User: The target is the sulfurtransferase complex subunit TusB from Gammaproteobacteria.

Target sequence: MVLHHLYGQQQLADCLALVGANDTLLIMDAGLLEVAGDALSALPCAVMLLNDTEFYGTDHSGPPVIDTSGWLELVCQHPHSMSWT

Starting antibody Fv: VH: QVQLQQSGAELVKPGASVKLSCKASGYSSLAHQIYWVKQRPGQGLEWIGEIFPLLSITNFNEKFKSKATLTVDKSSSTAYMQLSSLTSEDSAVYYCTRKGYAGYWGQGTLVTVSA VL: DIQMTQSPASLSVSVGETVTITCRASENIGNTLAWYQQKQGKSPQLLVYAASNQADGVPSRFSGSGSGTQYSLKINSLQSEDFGSYYCQHWYWSSYTFGGGTKLEIK

In silico complex, binder last:
């Protein structure tokens, strides 16, 4: 079980290819939903956005939005982490 | 391999409540959303709502928001759906399934509401 | 909200025929569409994901196609075990929509 931190687009393709079904992906920048939302929504793992209030809904829901306390809970539950920029 | 085992059939009276269970096995955490689907006899599939077990986050189809309550017991890897104020319209098979294209569905639980 | 319009609602066909079932989305869904088979008394089983990818163990006679707002499931040379109901599904984050279903009956 790996907690993946996605910060940017540069390694996006590599991140999408490596993420397994038992992993969790945390989106660190809401702007990634505009460029990669369809691909991120299709992932076989849980996907969440770290942001306490900034995600605006359209007619489509986004990922669950969590704050720092939710992020810390995820860190405690995953033995390994990776970061992608 | 993930498996979803649902609780047995329920025969209940109008106005009562019922609590259905969905036990996940074959993985070490409940990182993935579990969602629930209703199917009345001879009819299609209706999404009820979902739960993200790690943080107990829920989202509902507005039609079911006052009918269904979703909870989880992390220690037993079991998700629950409670249906309240039962009427004949609630007689259906209820499925739990894992979010995504993995194709993991529970076997379904028949709920029959009869006076 | 995205609406999925599935057609036909029912279809009566013979073993060996080829059928096509369609789903129309109310807006572009970017291939985020799955097809399920449901035999009577059983839970749905995944046939196709991401519009055109065949799920593991599914016979090659099942194929998905389409893009944008128009999607199809094709069943070549129907077998007796293929009769049942078929559903398309779109999901995007916490938004889930099933098509109305297609009942495939033996003629």
């Amino acid at each position: 079980m790996v907690l993946h931190h996605l910060y940017g687009q540069q390694q996006l393709a590599d991140c999408l290819a490596l993420v397994g079904a038992n992993d969790t992906l945390l989106i660190m920048d809401a702007g990634l939903l505009e460029v990669a939302g369809d691909a991120l929504s299709a992932l076989p793992c849980a996907v969440m956005l770290l942001n306490d209030t900034e995600f605006y809904g359209t007619d489509h829901s986004g990922p669950p939005v969590i704050d720092t306390s939710g992020w810390l809970e995820l860190v405690c539950q995953h033995p390994h982490s990776m970061s992608w920029t | 391999q993930v498996q979803l085992q649902q609780s047995g059939a329920e025969l209940v009276k109008p106005g009562a409540s019922v609590k259905l269970s969905c036990k996940a096995s074959g993985y070490s955490s409940l990182a993935h959303q579990i969602y629930w689907v209703k199917q009345r006899p001879g009819q299609g599939l209706e999404w009820i709502g979902e739960i993200f077990p790690l943080l107990s986050i829920t989202n509902f189809n507005e039609k079911f928001k006052s009918k269904a309550t979703l909870t989880v017991d992390k220690s037993s890897s079991t998700a629950y759906m409670q249906l309240s104020s039962l009427t004949s319209e609630d007689s259906a098979v209820y499925y739990c399934t894992r979010k995504g294209y993995a194709g993991y569905w529970g076997q379904g639980t028949l709920v029959t509401v009869s006076a | 909200d995205i609406q999925m319009t599935q057609s036909p609602a029912s279809l009566s066909v013979s073993v060996g025929e080829t059928v096509t079932i369609t789903c129309r989305a109310s807006e572009n869904i970017g291939n985020t569409l799955a097809w399920y088979q449901q035999k009577q008394g059983k839970s749905p089983q995944l046939l196709v994901y991401a519009a055109s990818n065949q799920a593991d163990g599914v016979p090659s006679r099942f194929s998905g196609s389409g893009s944008g707002t128009q999607y199809s499931l094709k069943i070549n040379s129907l077998q007796s075990e293929d009769f049942g109901s078929y559903y398309c599904q779109h999901w995007y984050w916490s938004s889930y929509t099933f098509g109305g279903g297609t009942k495939l009956e033996i003629k």

Reply: However plausible they look, all the structures and binding effects here are computed, not measured.

User: Numbering sequentially along each chain, with H: for heavy, L: for light and no prefix for the target, what do H:Leu54Ile and L:Tyr92Asn do? H:Leu54 rests on Leu74, and L:Tyr92 on Asp38 and Ser41.

Reply: Predicted affinity is about the same, so the starting design remains the incumbent, the best so far. H:Ile54 touches Gly70, Glu73 and Leu74, while L:Asn92 has no lasting contact. Hydrogen bonds form to His60 and Asn22, but the L:Trp93 backbone loses one to Ser41. Gains and losses may cancel.

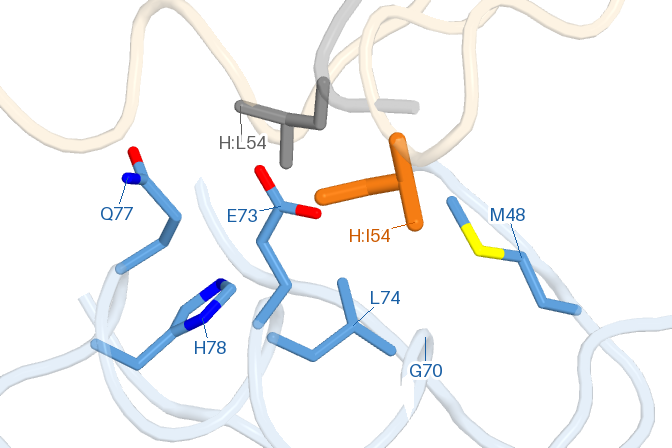
H:Leu54Ile near target Gly70, Glu73 and Leu74, with the old side chain gray, the new one orange and target residues blue. Only one of the repeated predictions is pictured each time, with dashes for its possible hydrogen bonds; the text follows the consensus of the predictions, so the two can differ.

User: What about H:Phe52Tyr, H:Leu55Phe and L:Thr32Leu? Of the old residues, only H:Leu55 in CDR-H2 has a steady contact, with Ile66.

Reply: Computed binding goes up, and all three changes enter the incumbent. H:Tyr52 lies against Met48 and Pro64, H:Phe55 spans Met48, Ile66, Gly70 and Leu74, and L:Leu32 reaches Ala42. Covering more nonpolar surface probably helps, though no single change can take the credit.

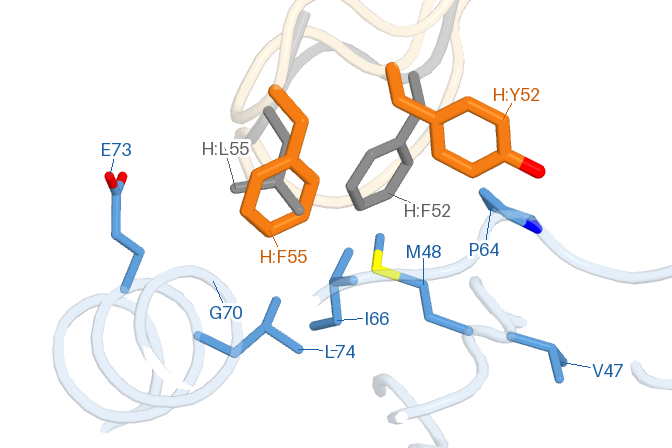
H:Leu55Phe and H:Phe52Tyr beside target Met48, Pro64, Ile66 and Leu74.

User: How do H:Ser29Arg and H:Phe55Tyr fare? H:Ser29 touches Met1, and H:Phe55 covers that patch around Ile66.

Reply: This variant is expected to be a much weaker binder. H:Arg29 only grazes Gln77. H:Tyr55 keeps Ile66, meets the target's Phe55 and hydrogen-bonds to Asp67 and the Gly70 backbone, but leaves Met48 and Leu74. Its hydroxyl may draw the ring off the nonpolar patch, although the arginine could share the blame.

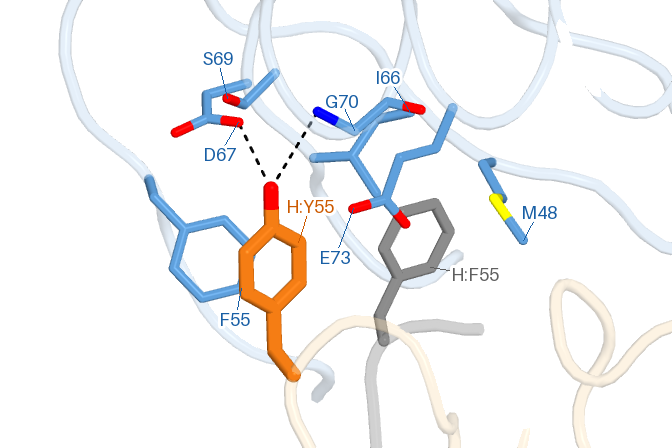
H:Phe55Tyr among target Met48, Ile66, Asp67 and Gly70.

User: Suppose the step is H:Ser29Tyr, L:Trp93Arg and L:Ser94Asp. H:Ser29 touches Met1 and L:Ser94 touches His60. L:Trp93, in CDR-L3, contacts Leu33, Leu40, Ser41, Val47 and Ser61 through Pro63, with a backbone hydrogen bond to Ser41.

Reply: Predicted affinity is far lower. No reliable pose emerges, so the new contacts are unknown. Putting a charge in place of a broad ring in largely nonpolar surroundings is the likeliest cause, but it is not tested alone.

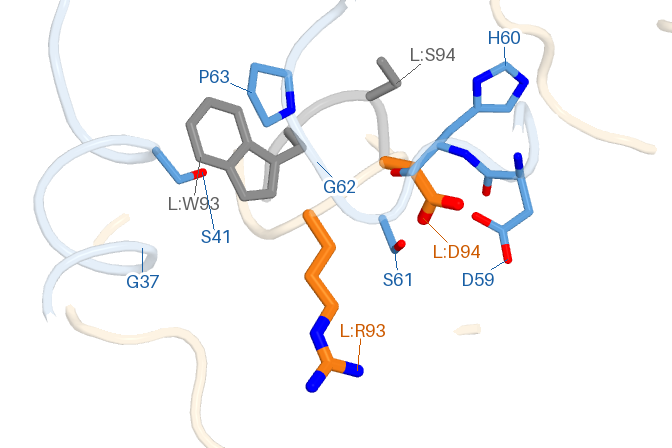
L:Trp93Arg and L:Ser94Asp laid onto the earlier design's pose, near target Ser41, His60 and Pro63.

User: And H:Tyr27Leu with H:Gln33Leu, both in CDR-H1? H:Tyr27 lies against Met1 and Asn22, while H:Gln33 brushes Ala46.

Reply: Computed binding goes down. H:Leu27 hardly reaches Met1, H:Leu33 finds no stable partner, and H:His32 loses Ala46. Leucine may be too short to replace the tyrosine ring, and added hydrophobicity offers little without a surface to cover.

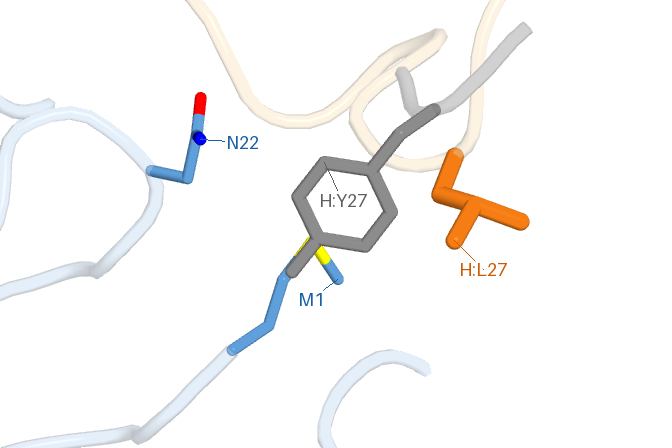
H:Tyr27Leu beside target Met1 and Asn22.

User: What happens with H:Tyr52Asn and H:Ile57Val? Both old residues touch Pro64, and H:Tyr52 also touches Met48.

Reply: The result is expected to be a weaker binder. H:Asn52 only skims Met48 and Pro64, H:Val57 loses contact, and L:Trp91 gives up a hydrogen bond to the Ser41 backbone. Both side chains shrink, probably leaving Pro64 poorly covered.

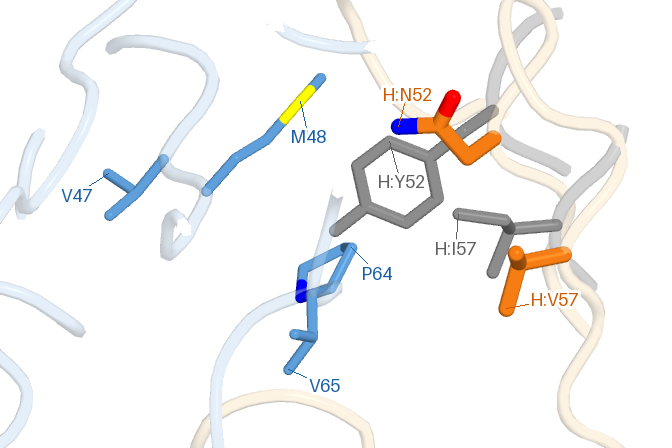
H:Tyr52Asn and H:Ile57Val near target Met48 and Pro64.

User: Consider H:Ala31Leu and H:His32Phe. H:Ala31 lightly touches Thr24, Ala46, Met48, Leu74 and His78. H:His32 hydrogen-bonds to the backbones of Ala21 and Asp23 and contacts Asn22, Cys45 and Ala46.

Reply: Predicted affinity is higher, and this pair joins the incumbent. H:Leu31 settles against Met1, Gln77 and His78, whereas H:Phe32 holds no steady contact. The leucine may fill space that alanine leaves open, outweighing the lost hydrogen bonds, though the two changes are not separated.

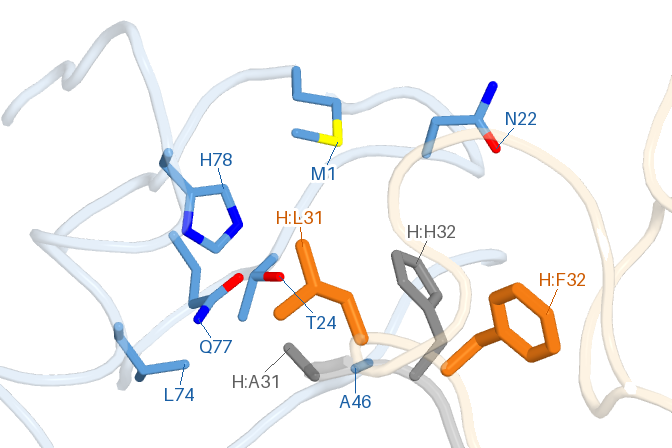
H:Ala31Leu and H:His32Phe near target Met1, Asn22, Gln77 and His78.

User: What of H:Thr58Lys, H:Gly100Asn and L:Tyr92Leu? H:Thr58 has no regular partner, H:Gly100 grazes Pro44, and L:Tyr92 touches Ser41 and hydrogen-bonds to Asp38.

Reply: Computed binding goes down sharply. H:Lys58 and L:Leu92 make no lasting contact, and H:Asn100 just brushes Ala21, Asn22 and Pro44. H:Arg98 loses its hydrogen bonds to Ala21 and Asn22, as does L:Trp91 to Ser41. Replacing glycine may disturb CDR-H3, which could matter more than losing the tyrosine, whose contacts also vanish in the neutral first step.

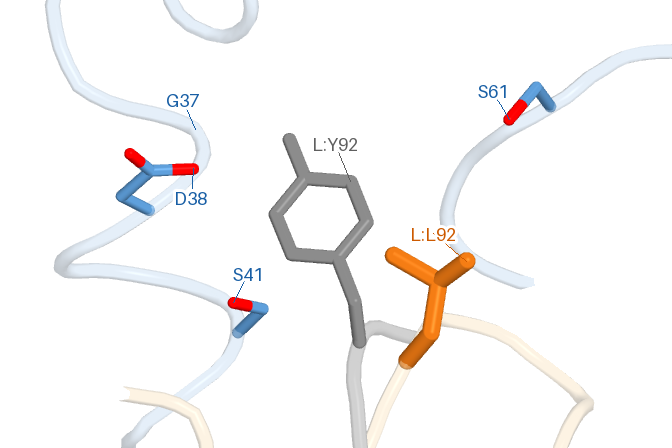
L:Tyr92Leu near target Asp38 and Ser41.

User: How about H:Phe55Arg and H:Tyr101Phe? H:Phe55 now covers Met48, Ile66, Gly70, Glu73 and Leu74, while H:Tyr101 is in faint contact with Ala42.

Reply: A much weaker binder is expected. H:Arg55 and H:Lys74 form salt bridges with Glu73, and H:Phe101 meets Pro44, but the ring's packing at H:55 is gone. Charge pairs, which compete with water, probably cannot repay that loss of nonpolar contact.

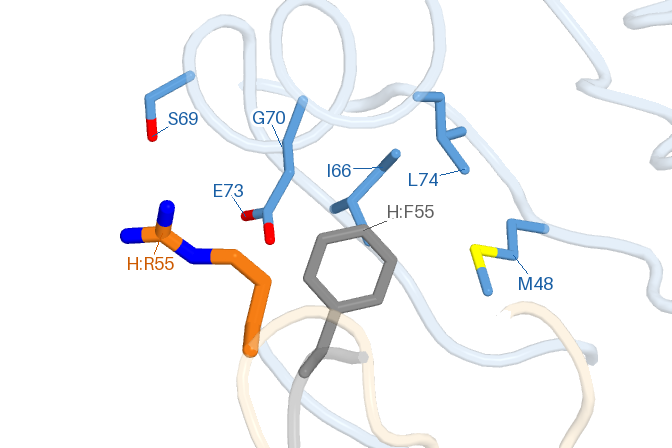
H:Phe55Arg near target Met48, Ile66, Glu73 and Leu74.

User: What follows from H:Ser28Gly and L:Tyr92Asp? H:Ser28 rests on Met1, and L:Tyr92 still engages Asp38 and Ser41.

Reply: Computed binding goes up, making this the incumbent. H:Gly28 scarcely touches Met1, and L:Asp92 has no steady partner. Elsewhere, H:Gln33 gains Ala46, H:Ile57 gains Gly57 and H:Asn59 hydrogen-bonds to His60, while L:Trp93 loses Leu33 and Gly37. The changed residues' own contacts do not explain the gain; the loops may settle differently.

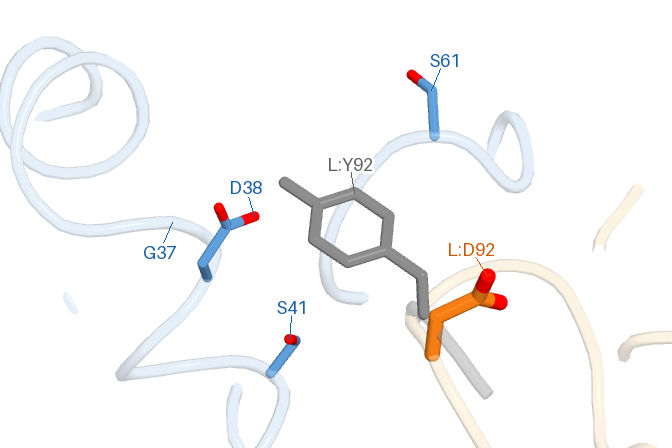
L:Tyr92Asp near target Asp38 and Ser41.

User: And H:Phe55Ala with H:Arg98Lys? H:Phe55 sits on its usual patch, and H:Arg98 in CDR-H3 hydrogen-bonds to Asn22 and the Ala21 backbone.

Reply: Predicted affinity is much lower, and the pose shifts. H:Ala55 only skims the target's Phe55, Pro64 and Val65, H:Lys98 makes no stable contact, and H:Leu31 leaves Met1 and His78. Alanine lacks the ring's area and lysine lacks arginine's spread of hydrogen-bond donors, so two anchors are probably lost together.

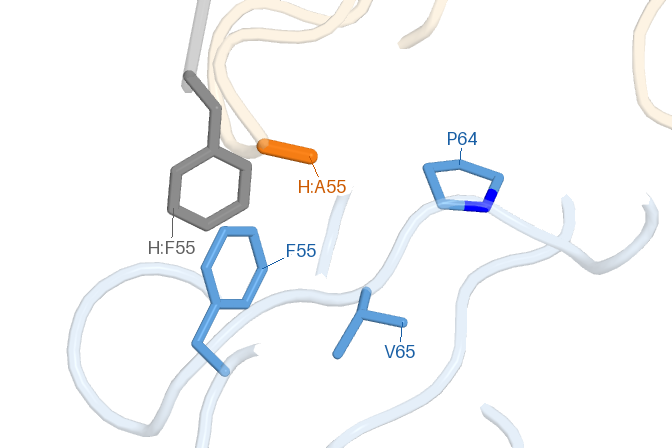
H:Phe55Ala, with the old binder laid onto the new pose, near target Phe55, Pro64 and Val65.

User: What do L:Asn31Ile, L:Trp91Tyr and L:Tyr96Trp do? Only L:Trp91 steadily engages the target, through a hydrogen bond to the Ser41 backbone.

Reply: The variant is expected to be a weaker binder. L:Ile31 and L:Tyr91 both touch Ala42, and the tyrosine bonds to that backbone instead of Ser41's. L:Trp96 finds no partner. H:Gln33 loses Ala46, H:Arg98 loses Ala21 and H:Tyr101 loses Pro44, so the rearrangement may cost more than it adds.

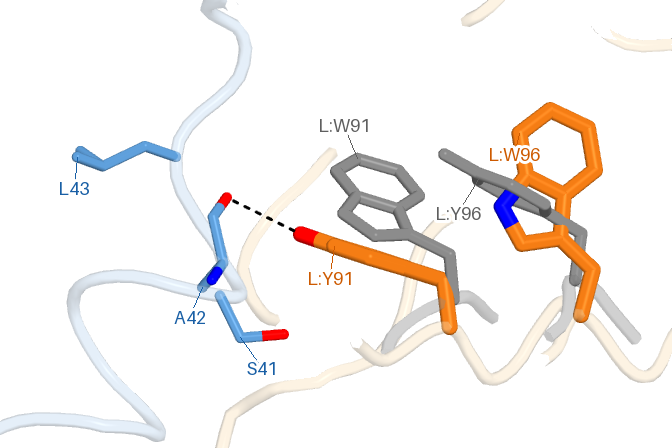
L:Trp91Tyr and L:Tyr96Trp near target Ser41, Ala42 and Leu43.

User: What if L:Trp91Tyr comes with H:Tyr101Asp? In the incumbent, L:Trp91 bonds to Ser41 and H:Tyr101 lies on Pro44.

Reply: Computed binding goes down. L:Tyr91 touches Ala42 without a hydrogen bond, and H:Asp101 merely grazes Ala21. Losing either the Ser41 bond or the ring against proline could be responsible.

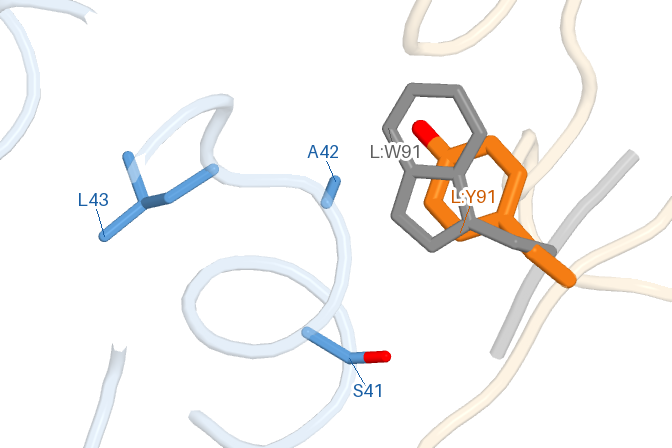
L:Trp91Tyr, from the variant with H:Tyr101Asp, beside target Ser41 and Ala42.

User: Suppose H:Tyr101Asp and L:Trp91Tyr are joined by L:Gly30Ser, where the glycine has no steady contact.

Reply: Predicted affinity is lower than the incumbent's. L:Ser30 hydrogen-bonds to Asp38 and H:Asp101 does touch Pro44, but L:Tyr91 again rests on Ala42 without bonding to Ser41. The added polar contact apparently cannot offset the other changes.

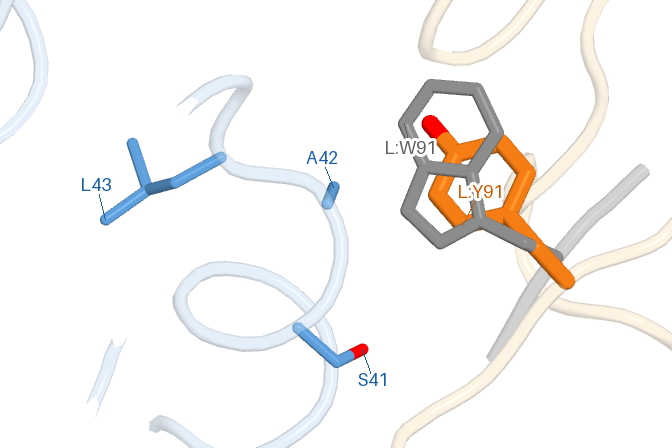
L:Trp91Tyr, from the variant with H:Tyr101Asp and L:Gly30Ser, beside target Ser41 and Ala42.

User: And L:Asn31Ile with L:Trp91Tyr, replacing one residue without a steady partner and one that bonds to Ser41?

Reply: This pair is expected to give a weaker binder. Both new residues touch Ala42, and L:Tyr91 bonds to its backbone, while H:Gln33 loses Ala46 and H:Lys99 loses its bond to the Cys45 backbone. Every variant with L:Trp91Tyr has lower predicted affinity, suggesting that tryptophan's ring NH is better placed than tyrosine's hydroxyl, though the change never appears alone.

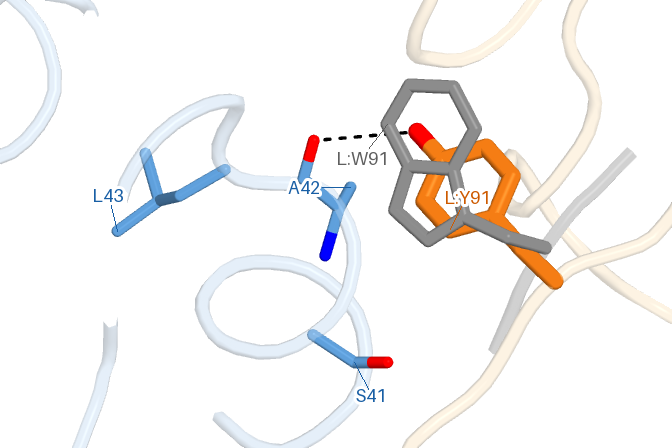
L:Trp91Tyr, from the variant with L:Asn31Ile, beside target Ser41 and Ala42.

User: Which design is best overall?

Reply: It is the incumbent carrying H:Ser28Gly, H:Ala31Leu, H:His32Phe, H:Phe52Tyr, H:Leu55Phe, L:Thr32Leu and L:Tyr92Asp. Its interface is modelled with confidence, and it is expected to be a much stronger binder than the starting design.

Its sequence: VH: QVQLQQSGAELVKPGASVKLSCKASGYGSLLFQIYWVKQRPGQGLEWIGEIYPLFSITNFNEKFKSKATLTVDKSSSTAYMQLSSLTSEDSAVYYCTRKGYAGYWGQGTLVTVSA VL: DIQMTQSPASLSVSVGETVTITCRASENIGNLLAWYQQKQGKSPQLLVYAASNQADGVPSRFSGSGSGTQYSLKINSLQSEDFGSYYCQHWDWSSYTFGGGTKLEIK

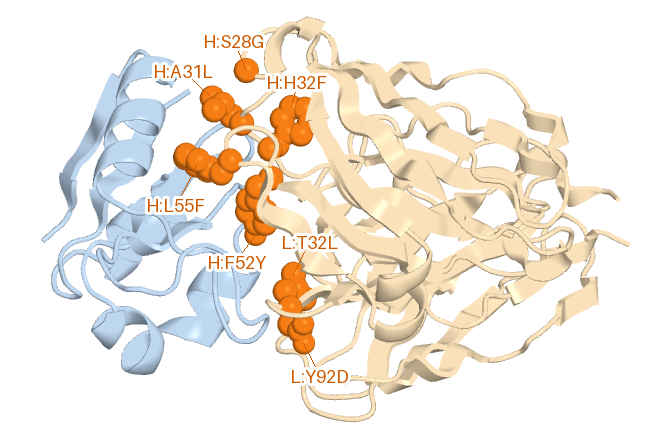
The whole final complex, with the target pale blue, the binder pale orange and side chains that differ from the start as orange spheres.

User: What does this target want from a binder?

Reply: The predictions favor large, uncharged side chains on two mostly nonpolar patches. One takes phenylalanine at H:55 over Met48, Ile66 and Leu74, with H:Tyr52 and H:Ile57 covering nearby Pro64. The other takes tryptophan at L:93, between Leu40, Val47 and Pro63. Around them, H:Tyr27 and H:Leu31 cover Met1, L:Leu32 meets Ala42 and H:Tyr101 meets Pro44.

They also favor well-placed hydrogen-bond donors: H:Arg98 for Ala21 and Asn22, and L:Trp91 for the Ser41 backbone, supported by H:Lys99 at Cys45 and H:Asn59 at His60. The contacts of H:His32 and L:Tyr92 seem dispensable.

Since all changes come in groups, each preference is an inference. The predictions argue against charge at H:55 or L:93, a hydroxyl or small side chain at H:55, smaller residues around Pro64, tyrosine at L:91, and perhaps replacing H:Gly100. Above all, they discourage giving up broad nonpolar packing for a new salt bridge or hydrogen bond.